Substitutions in a nanobody against a Bernardetia sorting domain protein

A phenylalanine on a β-strand, with a tyrosine and a glutamine nearby, gives this binding site its character. The target is a secretion system C-terminal sorting domain-containing protein from Bernardetia, possibly just one domain of it, and the binder is a nanobody.

Target sequence: MNISKLIFALIFTLGFTFNSFATNVNTIKDVNEFTTTFSTKINNQATANIQNNQGTVIVTLTNEQGNILQERTITSENIKYTISLESLPKGTYFLQVRGEEKSSYETYYVN

Starting nanobody: QVQLQESGGGLVQAGGSLRLSCAASGNVSSIHWMGWYRQAPGKEREFVAAILTPELISYADSVKGRFTISRDNAKNTVYLQMNSLKPEDTAVYYCASDFRRYWGQGTQVTVSS

Computed backbone of the complex, before any changes:
Amino acid sequence: MNISKLIFALIFTLGFTFNSFATNVNTIKDVNEFTTTFSTKINNQATANIQNNQGTVIVTLTNEQGNILQERTITSENIKYTISLESLPKGTYFLQVRGEEKSSYETYYVN
Amino acid sequence: QVQLQESGGGLVQAGGSLRLSCAASGNVSSIHWMGWYRQAPGKEREFVAAILTPELISYADSVKGRFTISRDNAKNTVYLQMNSLKPEDTAVYYCASDFRRYWGQGTQVTVSS
């Protein structure tokens, strides 16, 4: 009697927890938790180091006006994406990495 | 997803002033760059002003000294103060965010001579 009630309660609890865990896992799997780190400008180059990419991210180089100068779609799980700034006019530029839920950017100055 | 809504457009006499607002909603924590573009009848959409930080502001040459862009991060709203308006400033003004990924519907500004 008591053991049967304990087993039933344990199975019910595990089933509820498993169902809730499965729902959370599916939600987490749909969210791309990639990370990005940016280099300082070295040799007139800008680098975005993208890691743990589980989907599609877009790397974009823009000027101050928001004009897209270069754009690349990234599906690799890990990549270092490097752009040369050597031929660009003097000014401020932004290197952005964008996923569905989040984005980050770094500012680069060309003298 | 981000939604942008412009307001503050209207009819004004040359030499007058207007203040445009652009309120952002949705996933606003990822918004950094915001800007204004305009399109006059028969012309391509052209850059007006953009702000990334209070220290990183850019203006088109045609509006420099007359227009001021500013931002209220608490309200997720960017403003365009337009002074000394001219008939050639007549256009639909569009707010943009996320380096032109998102656009508002536009607000009409008409400057009569």

All structures here are predictions, and the binding outcomes are computed from them rather than measured. Numbering runs sequentially along each chain and follows no antibody scheme.

The target's phenylalanine is Phe94, and its strands also present Thr62, Gln96, Arg98 and Tyr105, beside a loop running from Glu64 to Asn67. Each trial alters the best nanobody so far, called the template, and is compared with it.

Trial 1 is Ser29Phe/Arg100Gln. Ser29 in CDR1 has no steady contact, while Arg100 in CDR3 rests on target Gly66 and hydrogen-bonds to Asn67. Predicted affinity rises, and the variant becomes the template. Phe29 packs against target Glu101 and Lys102. Gln100 keeps the arginine's contacts and adds hydrogen bonds to the backbone of target Gln65 and Gly66. Either the added surface or the closer fit to the loop could be responsible.

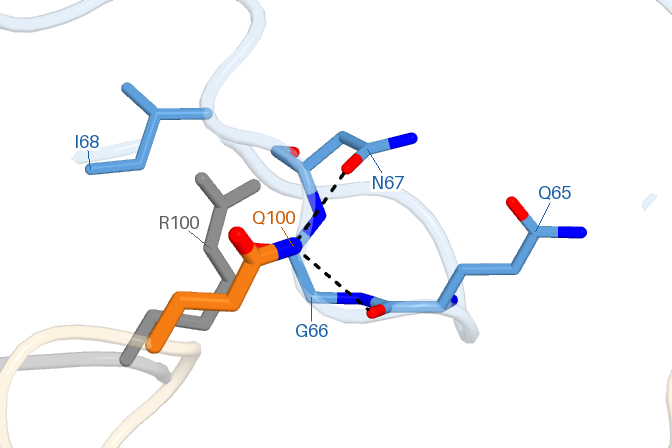
Arg100Gln beside target Gln65, Gly66 and Asn67, with the old side chain gray, the new one orange and target residues blue. Dashes in these pictures mark polar contacts in a single prediction; only those that persist from model to model count as bonds in the text.

Trial 2, Phe99Asn, replaces a CDR3 ring that lies against target Thr62, Gly66, Phe94 and Gln96. The variant is a far poorer predicted binder and is dropped. It cannot be placed reliably on the target, probably because a small polar amide cannot cover the patch that the ring filled.

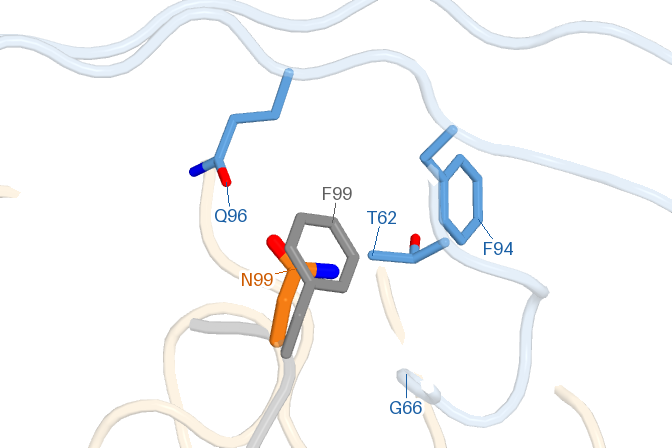
Phe99Asn laid onto the template's pose, with target Thr62, Gly66, Phe94 and Gln96.

Trial 3 combines Asp98Arg/Arg101Leu in CDR3. Asp98 hydrogen-bonds to target Gln96. Arg101 bonds to target Thr60 and Gln96, forms a salt bridge with Glu71 and lies against the like-charged Arg98. Predicted affinity falls sharply, so the template stays. The binding mode becomes uncertain. Reversing a charge near the target's arginine may be costly, as may losing the polar contacts of Arg101.

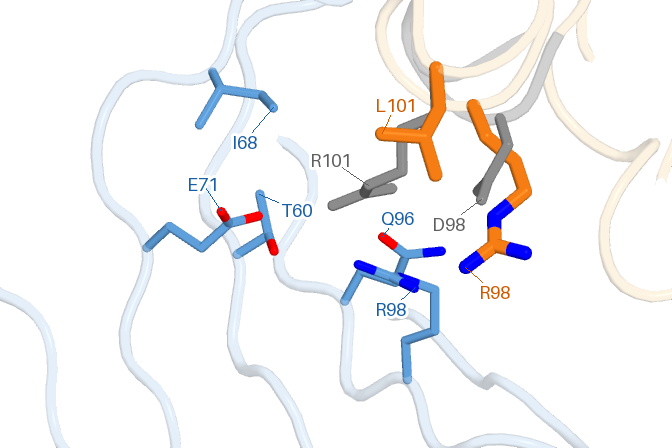
Asp98Arg/Arg101Leu overlaid on the template's pose, near target Thr60, Glu71, Gln96 and Arg98.

Trial 4 makes Asp98Gln alone, again changing the partner of target Gln96. It ranks far worse and is discarded. No dependable complex emerges, even though glutamine can form hydrogen bonds. This suggests that the aspartate's charge, its short reach or both matter.

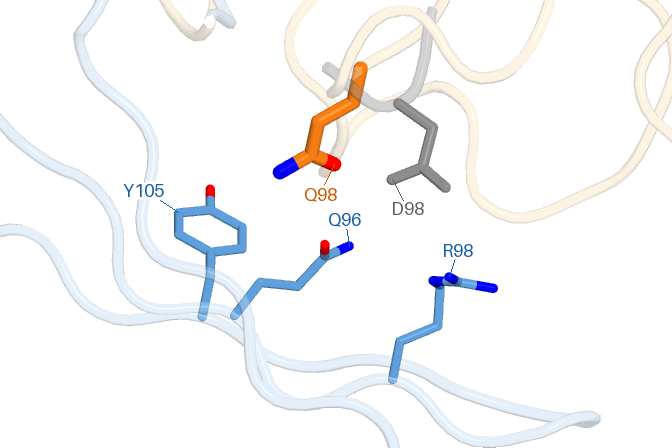
Asp98Gln superposed on the template's pose, with target Gln96, Arg98 and Tyr105.

Trial 5 is His32Asp/Leu52Thr. His32 in CDR1 packs against target Tyr105, and Leu52 in CDR2 touches both Tyr105 and Phe94. The pair is predicted to be beneficial and is carried forward. Asp32 adds a hydrogen bond to Tyr105, while Thr52 touches only Phe94. The binder's Trp33 now reaches Phe94 and its Phe99 reaches Tyr105, although Phe29 loses target Glu101 and Arg101 loses its bonds to target Thr60 and Glu71. The smaller side chains may let the aromatic rings settle together.

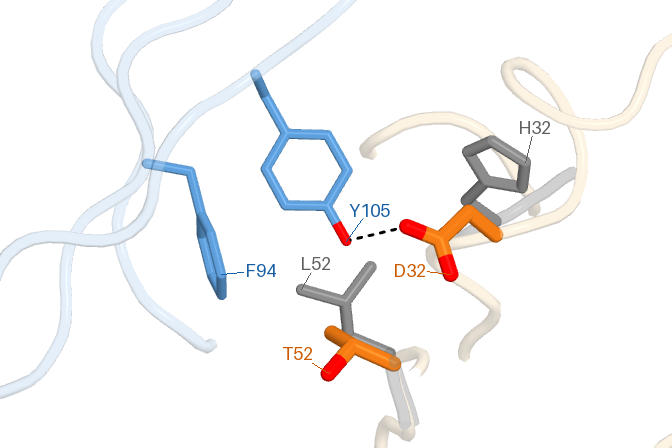
His32Asp/Leu52Thr with target Phe94 and Tyr105.

Trial 6, Asp98Ser/Arg101Lys, changes the aspartate bonded to target Gln96 and the arginine lying against target Arg98. Predicted affinity decreases greatly, and neither is kept. Ser98 only grazes Gln96 and Arg98, while Lys101 remains a positive charge beside the target's arginine. Trp33 loses target Phe94, and Asp32 its bond to Tyr105. The missing carboxylate is a plausible cause, though the lysine may contribute.

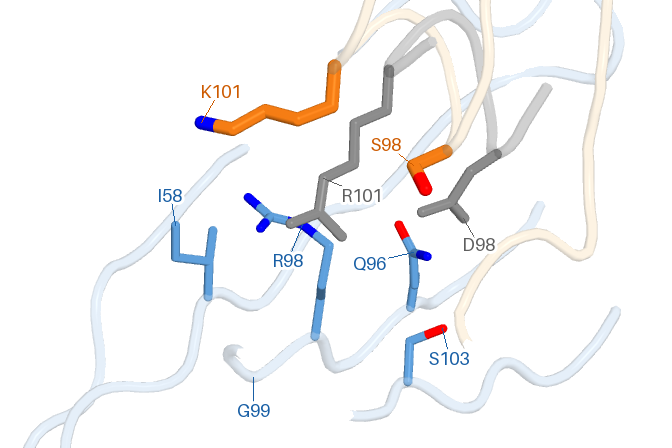
Asp98Ser/Arg101Lys near target Gln96, Arg98 and Ser103.

Trial 7 introduces Glu55Ser at a CDR2 position with no steady target contact. The substitution is predicted to be neutral, and the template keeps Glu55. Serine makes no lasting contact either, which fits a position outside the interface.

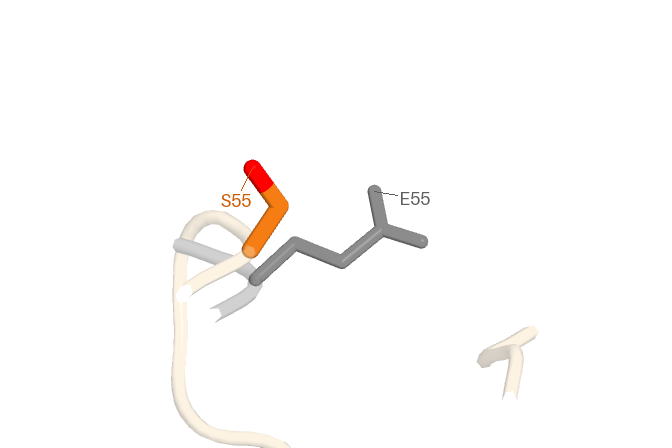
Glu55Ser, with no target residue close enough to be drawn.

Trial 8, Asp98Glu, lengthens the side chain bonded to target Gln96 by one methylene. The variant ranks worse and is set aside. Glu98 keeps that bond, and Trp33 gains one to the backbone of target Glu64, but Trp33 leaves Phe94 and Asp32 loses its bond to Tyr105. The loss is milder than with the similarly sized glutamine, suggesting that negative charge helps while extra length disturbs the fit.

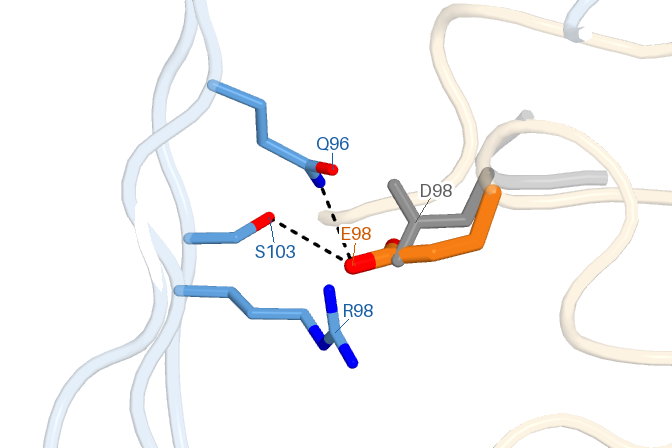
Asp98Glu with target Gln96, Arg98 and Ser103.

Trial 9 is Trp33Leu/Ala50Lys. Trp33 in CDR1 spans target Gln65, Gly66 and Phe94, while Ala50 in CDR2 just brushes Glu64. Predicted affinity falls steeply, and the template stands. The model finds no convincing placement. Leucine may be too small to link the loop with Phe94, or lysine too long for the space that alanine occupied.

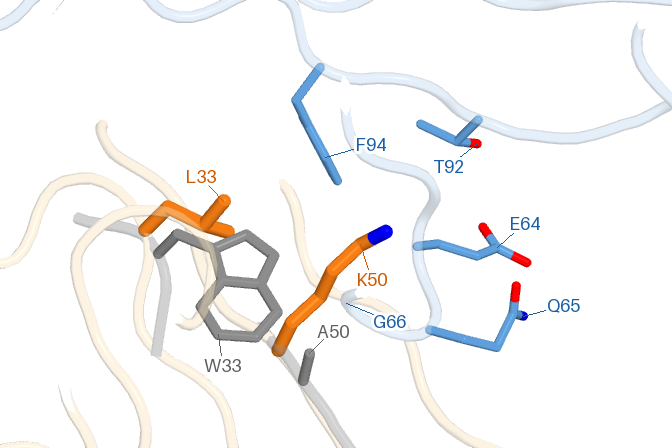
Trp33Leu/Ala50Lys near target Glu64, Gln65, Gly66 and Phe94.

Trial 10 makes Asn27Asp/Ser58Asp. Asn27 in CDR1 lightly touches target Glu101, and Ser58 in CDR2 packs against Glu64. The result is a much poorer predicted binder, which is not retained. Its position on the target is unresolved. Each substitution puts an acid near a target glutamate, so repulsion at either place is plausible.

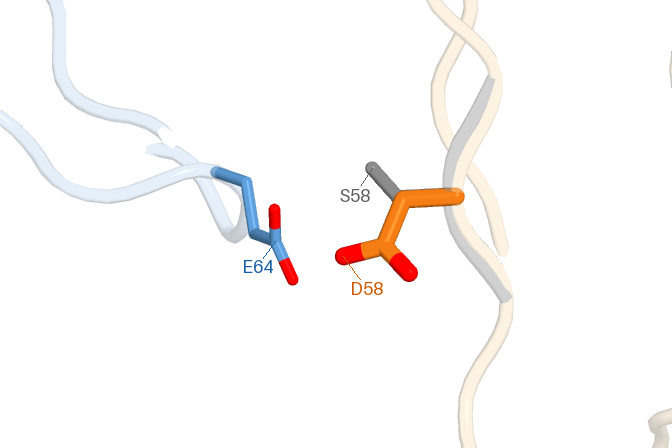
Ser58Asp laid onto the template's pose, beside target Glu64.

Trial 11 pairs Asp32Glu/Phe99Tyr. Asp32 hydrogen-bonds to target Tyr105, and Phe99 contacts Thr62, Gly66, Phe94, Gln96 and Tyr105. Predicted affinity decreases, leaving the template unchanged. Glu32 still packs on Tyr105 but bonds to target Ser103 instead, and Tyr99 keeps the ring's contacts except Tyr105. Despite new contacts elsewhere, both side chains engage the target's tyrosine less, which may explain the decline.

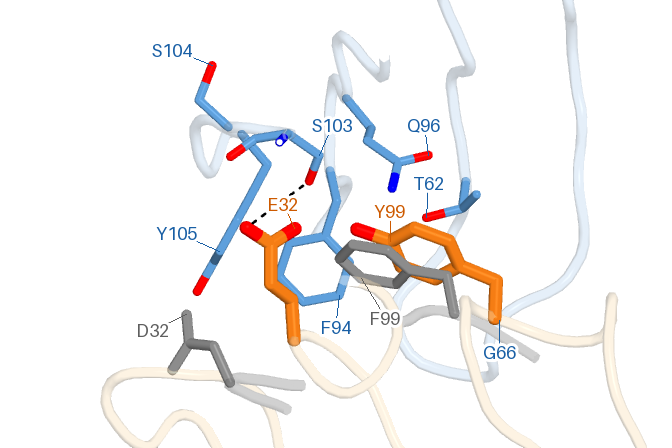
Asp32Glu/Phe99Tyr with target Phe94, Gln96, Ser103 and Tyr105.

Trial 12, Thr52Leu/Gln100Arg, restores two starting residues. Thr52 touches target Phe94, and Gln100 bonds to Asn67 and the backbone of Gln65 and Gly66. The combination is predicted to be strongly deleterious and is rejected. Arg100 lacks the bond to Gln65. Leu52 reaches Tyr105 again, while Asp32 loses that tyrosine entirely and Trp33 loses Phe94. Leucine may crowd the aromatic patch, but its effect cannot be separated from the arginine's.

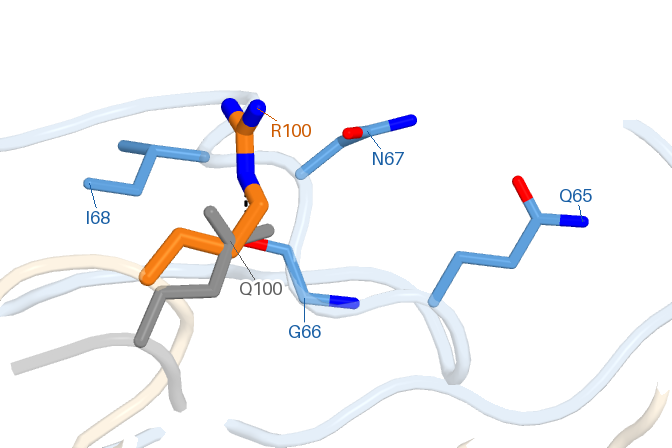
Gln100Arg beside target Gln65, Gly66 and Asn67.

Trial 13 is Phe99Leu/Arg101Trp, changing the ring that stretches from the target's loop to Tyr105 and the arginine next to target Arg98. It ranks far worse and goes no further. Trp101 removes the like-charge pairing and packs on target Ile58 and Arg98, but Leu99 loses Gly66 and Tyr105, and Asp32 loses its bond to Tyr105. Hydrophobicity alone may not replace the ring's flat shape, though the tryptophan could also be at fault.

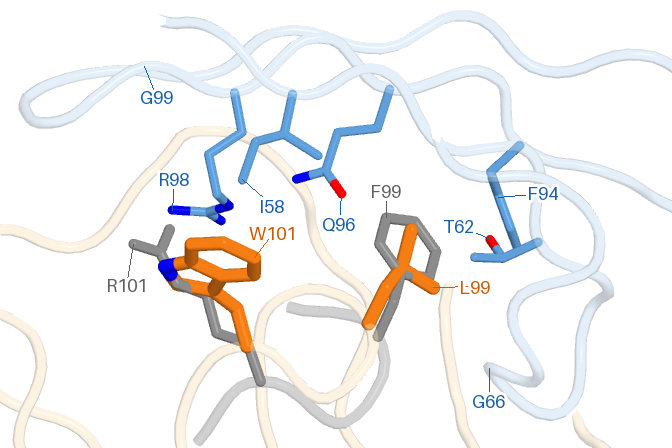
Phe99Leu/Arg101Trp with target Ile58, Gly66, Phe94, Gln96 and Arg98.

Trial 14 introduces Pro54Ser in CDR2, where the proline has no steady target contact. Predicted affinity increases greatly, and this becomes the template. Ser54 has no lasting contact either, so contacts do not explain the gain. Removing proline's backbone constraint may let the loop adopt a more suitable shape.

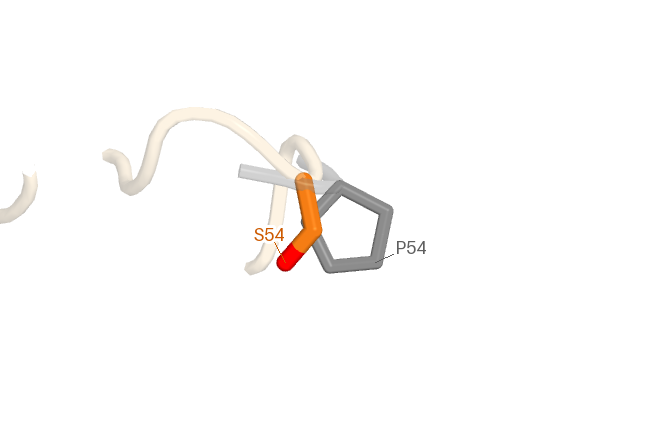
Pro54Ser, with no target residue near enough to be shown.

Trial 15 makes Trp33Asn/Arg101His. Trp33 lies across target Gln65, Gly66 and Phe94, and Arg101 rests against Arg98. The variant is a far poorer predicted binder and is dropped. Its docking is uncertain, as it was when leucine replaced Trp33. Both results suggest a need for the broad indole, although each involves a second substitution.

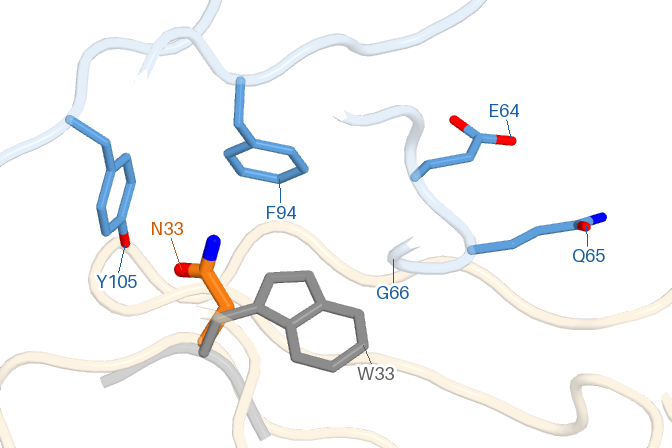
Trp33Asn overlaid on the template's pose, with target Gln65, Gly66 and Phe94.

Trial 16, Ser58Glu, changes only the serine packed against target Glu64. Predicted affinity falls a long way, and the serine stays. No reliable complex is obtained. A longer, negative side chain probably repels or crowds Glu64, consistent with the variant that carried aspartate here.

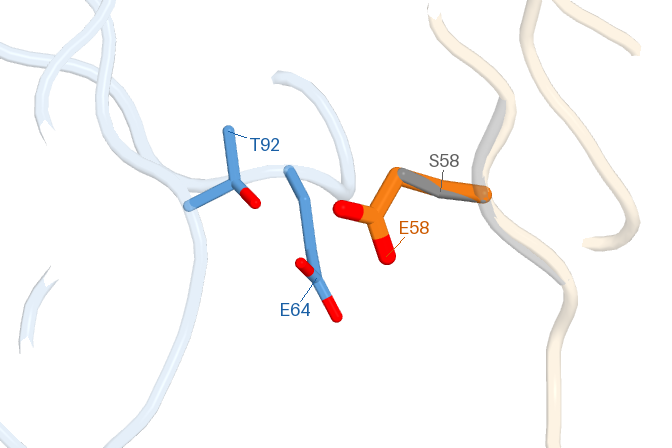
Ser58Glu superposed on the template's pose, near target Glu64 and Thr92.

Trial 17 combines Ser58Glu/Asp98Glu, altering the binder's contacts with target Glu64 and Gln96. The pair ranks far worse and is discarded. The placement is again uncertain. Each substitution is unfavorable alone, and nothing suggests that one compensates for the other.

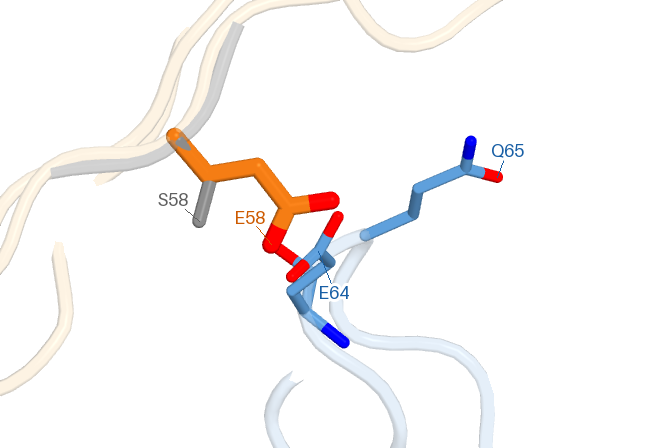
Ser58Glu laid onto the template's pose, near target Glu64 and Gln65.

Trial 18 is Phe29Tyr/Phe99Thr. Phe29 now packs against target Lys102 and Ser103, while Phe99 covers the patch around Phe94 and Gln96. These substitutions are predicted to be highly deleterious, and the template holds. The variant has no well-defined binding mode. Losing the ring at position 99 is the likelier cause, given the result with asparagine, so little can be said about Tyr29.

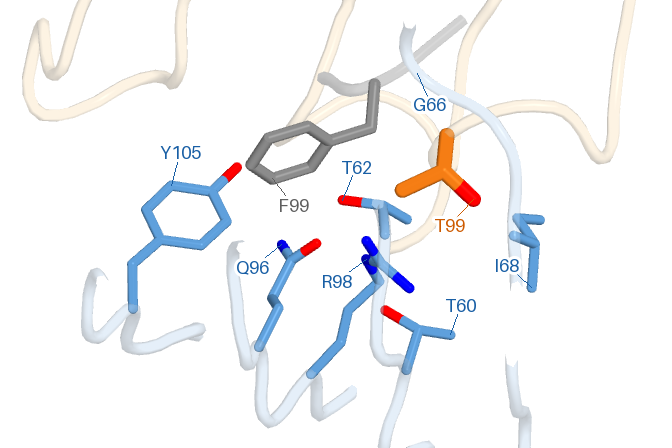
Phe99Thr with target Thr62, Gly66, Gln96 and Tyr105.

Trial 19, Thr52Tyr/Phe99Trp, enlarges two side chains that both touch target Phe94. Predicted affinity decreases sharply, and neither is adopted. Both new residues hydrogen-bond to target Gln96, Tyr52 reaches Tyr105, and Trp99 gains Ile68 but loses Tyr105. Meanwhile the binder's Asp32 loses Tyr105 and its Trp33 loses Phe94. The bulkier rings seem to win their contacts by displacing better ones.

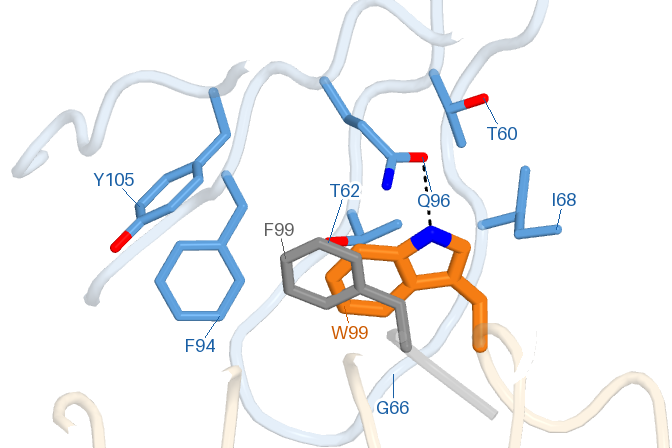
Phe99Trp with target Thr62, Ile68, Phe94, Gln96 and Tyr105.

The best design overall is the template from trial 14, carrying Ser29Phe/His32Asp/Leu52Thr/Pro54Ser/Arg100Gln. It ranks far better than the starting nanobody, and its interface is predicted with confidence.

Final nanobody: QVQLQESGGGLVQAGGSLRLSCAASGNVFSIDWMGWYRQAPGKEREFVAAITTSELISYADSVKGRFTISRDNAKNTVYLQMNSLKPEDTAVYYCASDFQRYWGQGTQVTVSS

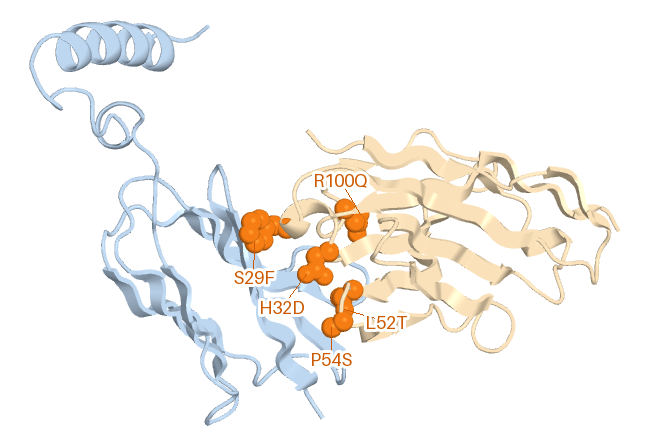
The final complex, with the target pale blue, the binder pale orange and side chains that differ from the start as orange spheres.

Against this target, the predictions favor a closely fitted hydrophobic center around its Phe94, built from the binder's Trp33, Phe99 and Leu56 with a compact Thr52. Phenylalanine ranks best at position 99, and every variant with a larger, smaller or more polar residue there falls behind. Short acids are preferred at binder positions 32 and 98, where they hydrogen-bond to target Tyr105 and Gln96.

The target's Glu64 to Asn67 loop is held by the binder's Gln100 and the framework residues Tyr37 and Phe47, with a small, neutral Ser58 beside Glu64. At the edge, binder Phe29 covers target Lys102 and Ser103, and serine is favored over proline at binder position 54 despite making no steady contact. The predictions argue against an acid at binder position 58 and against neutralizing or lengthening Asp98. They also disfavor, on evidence from paired substitutions only, shrinking Trp33 or adding bulk at position 52.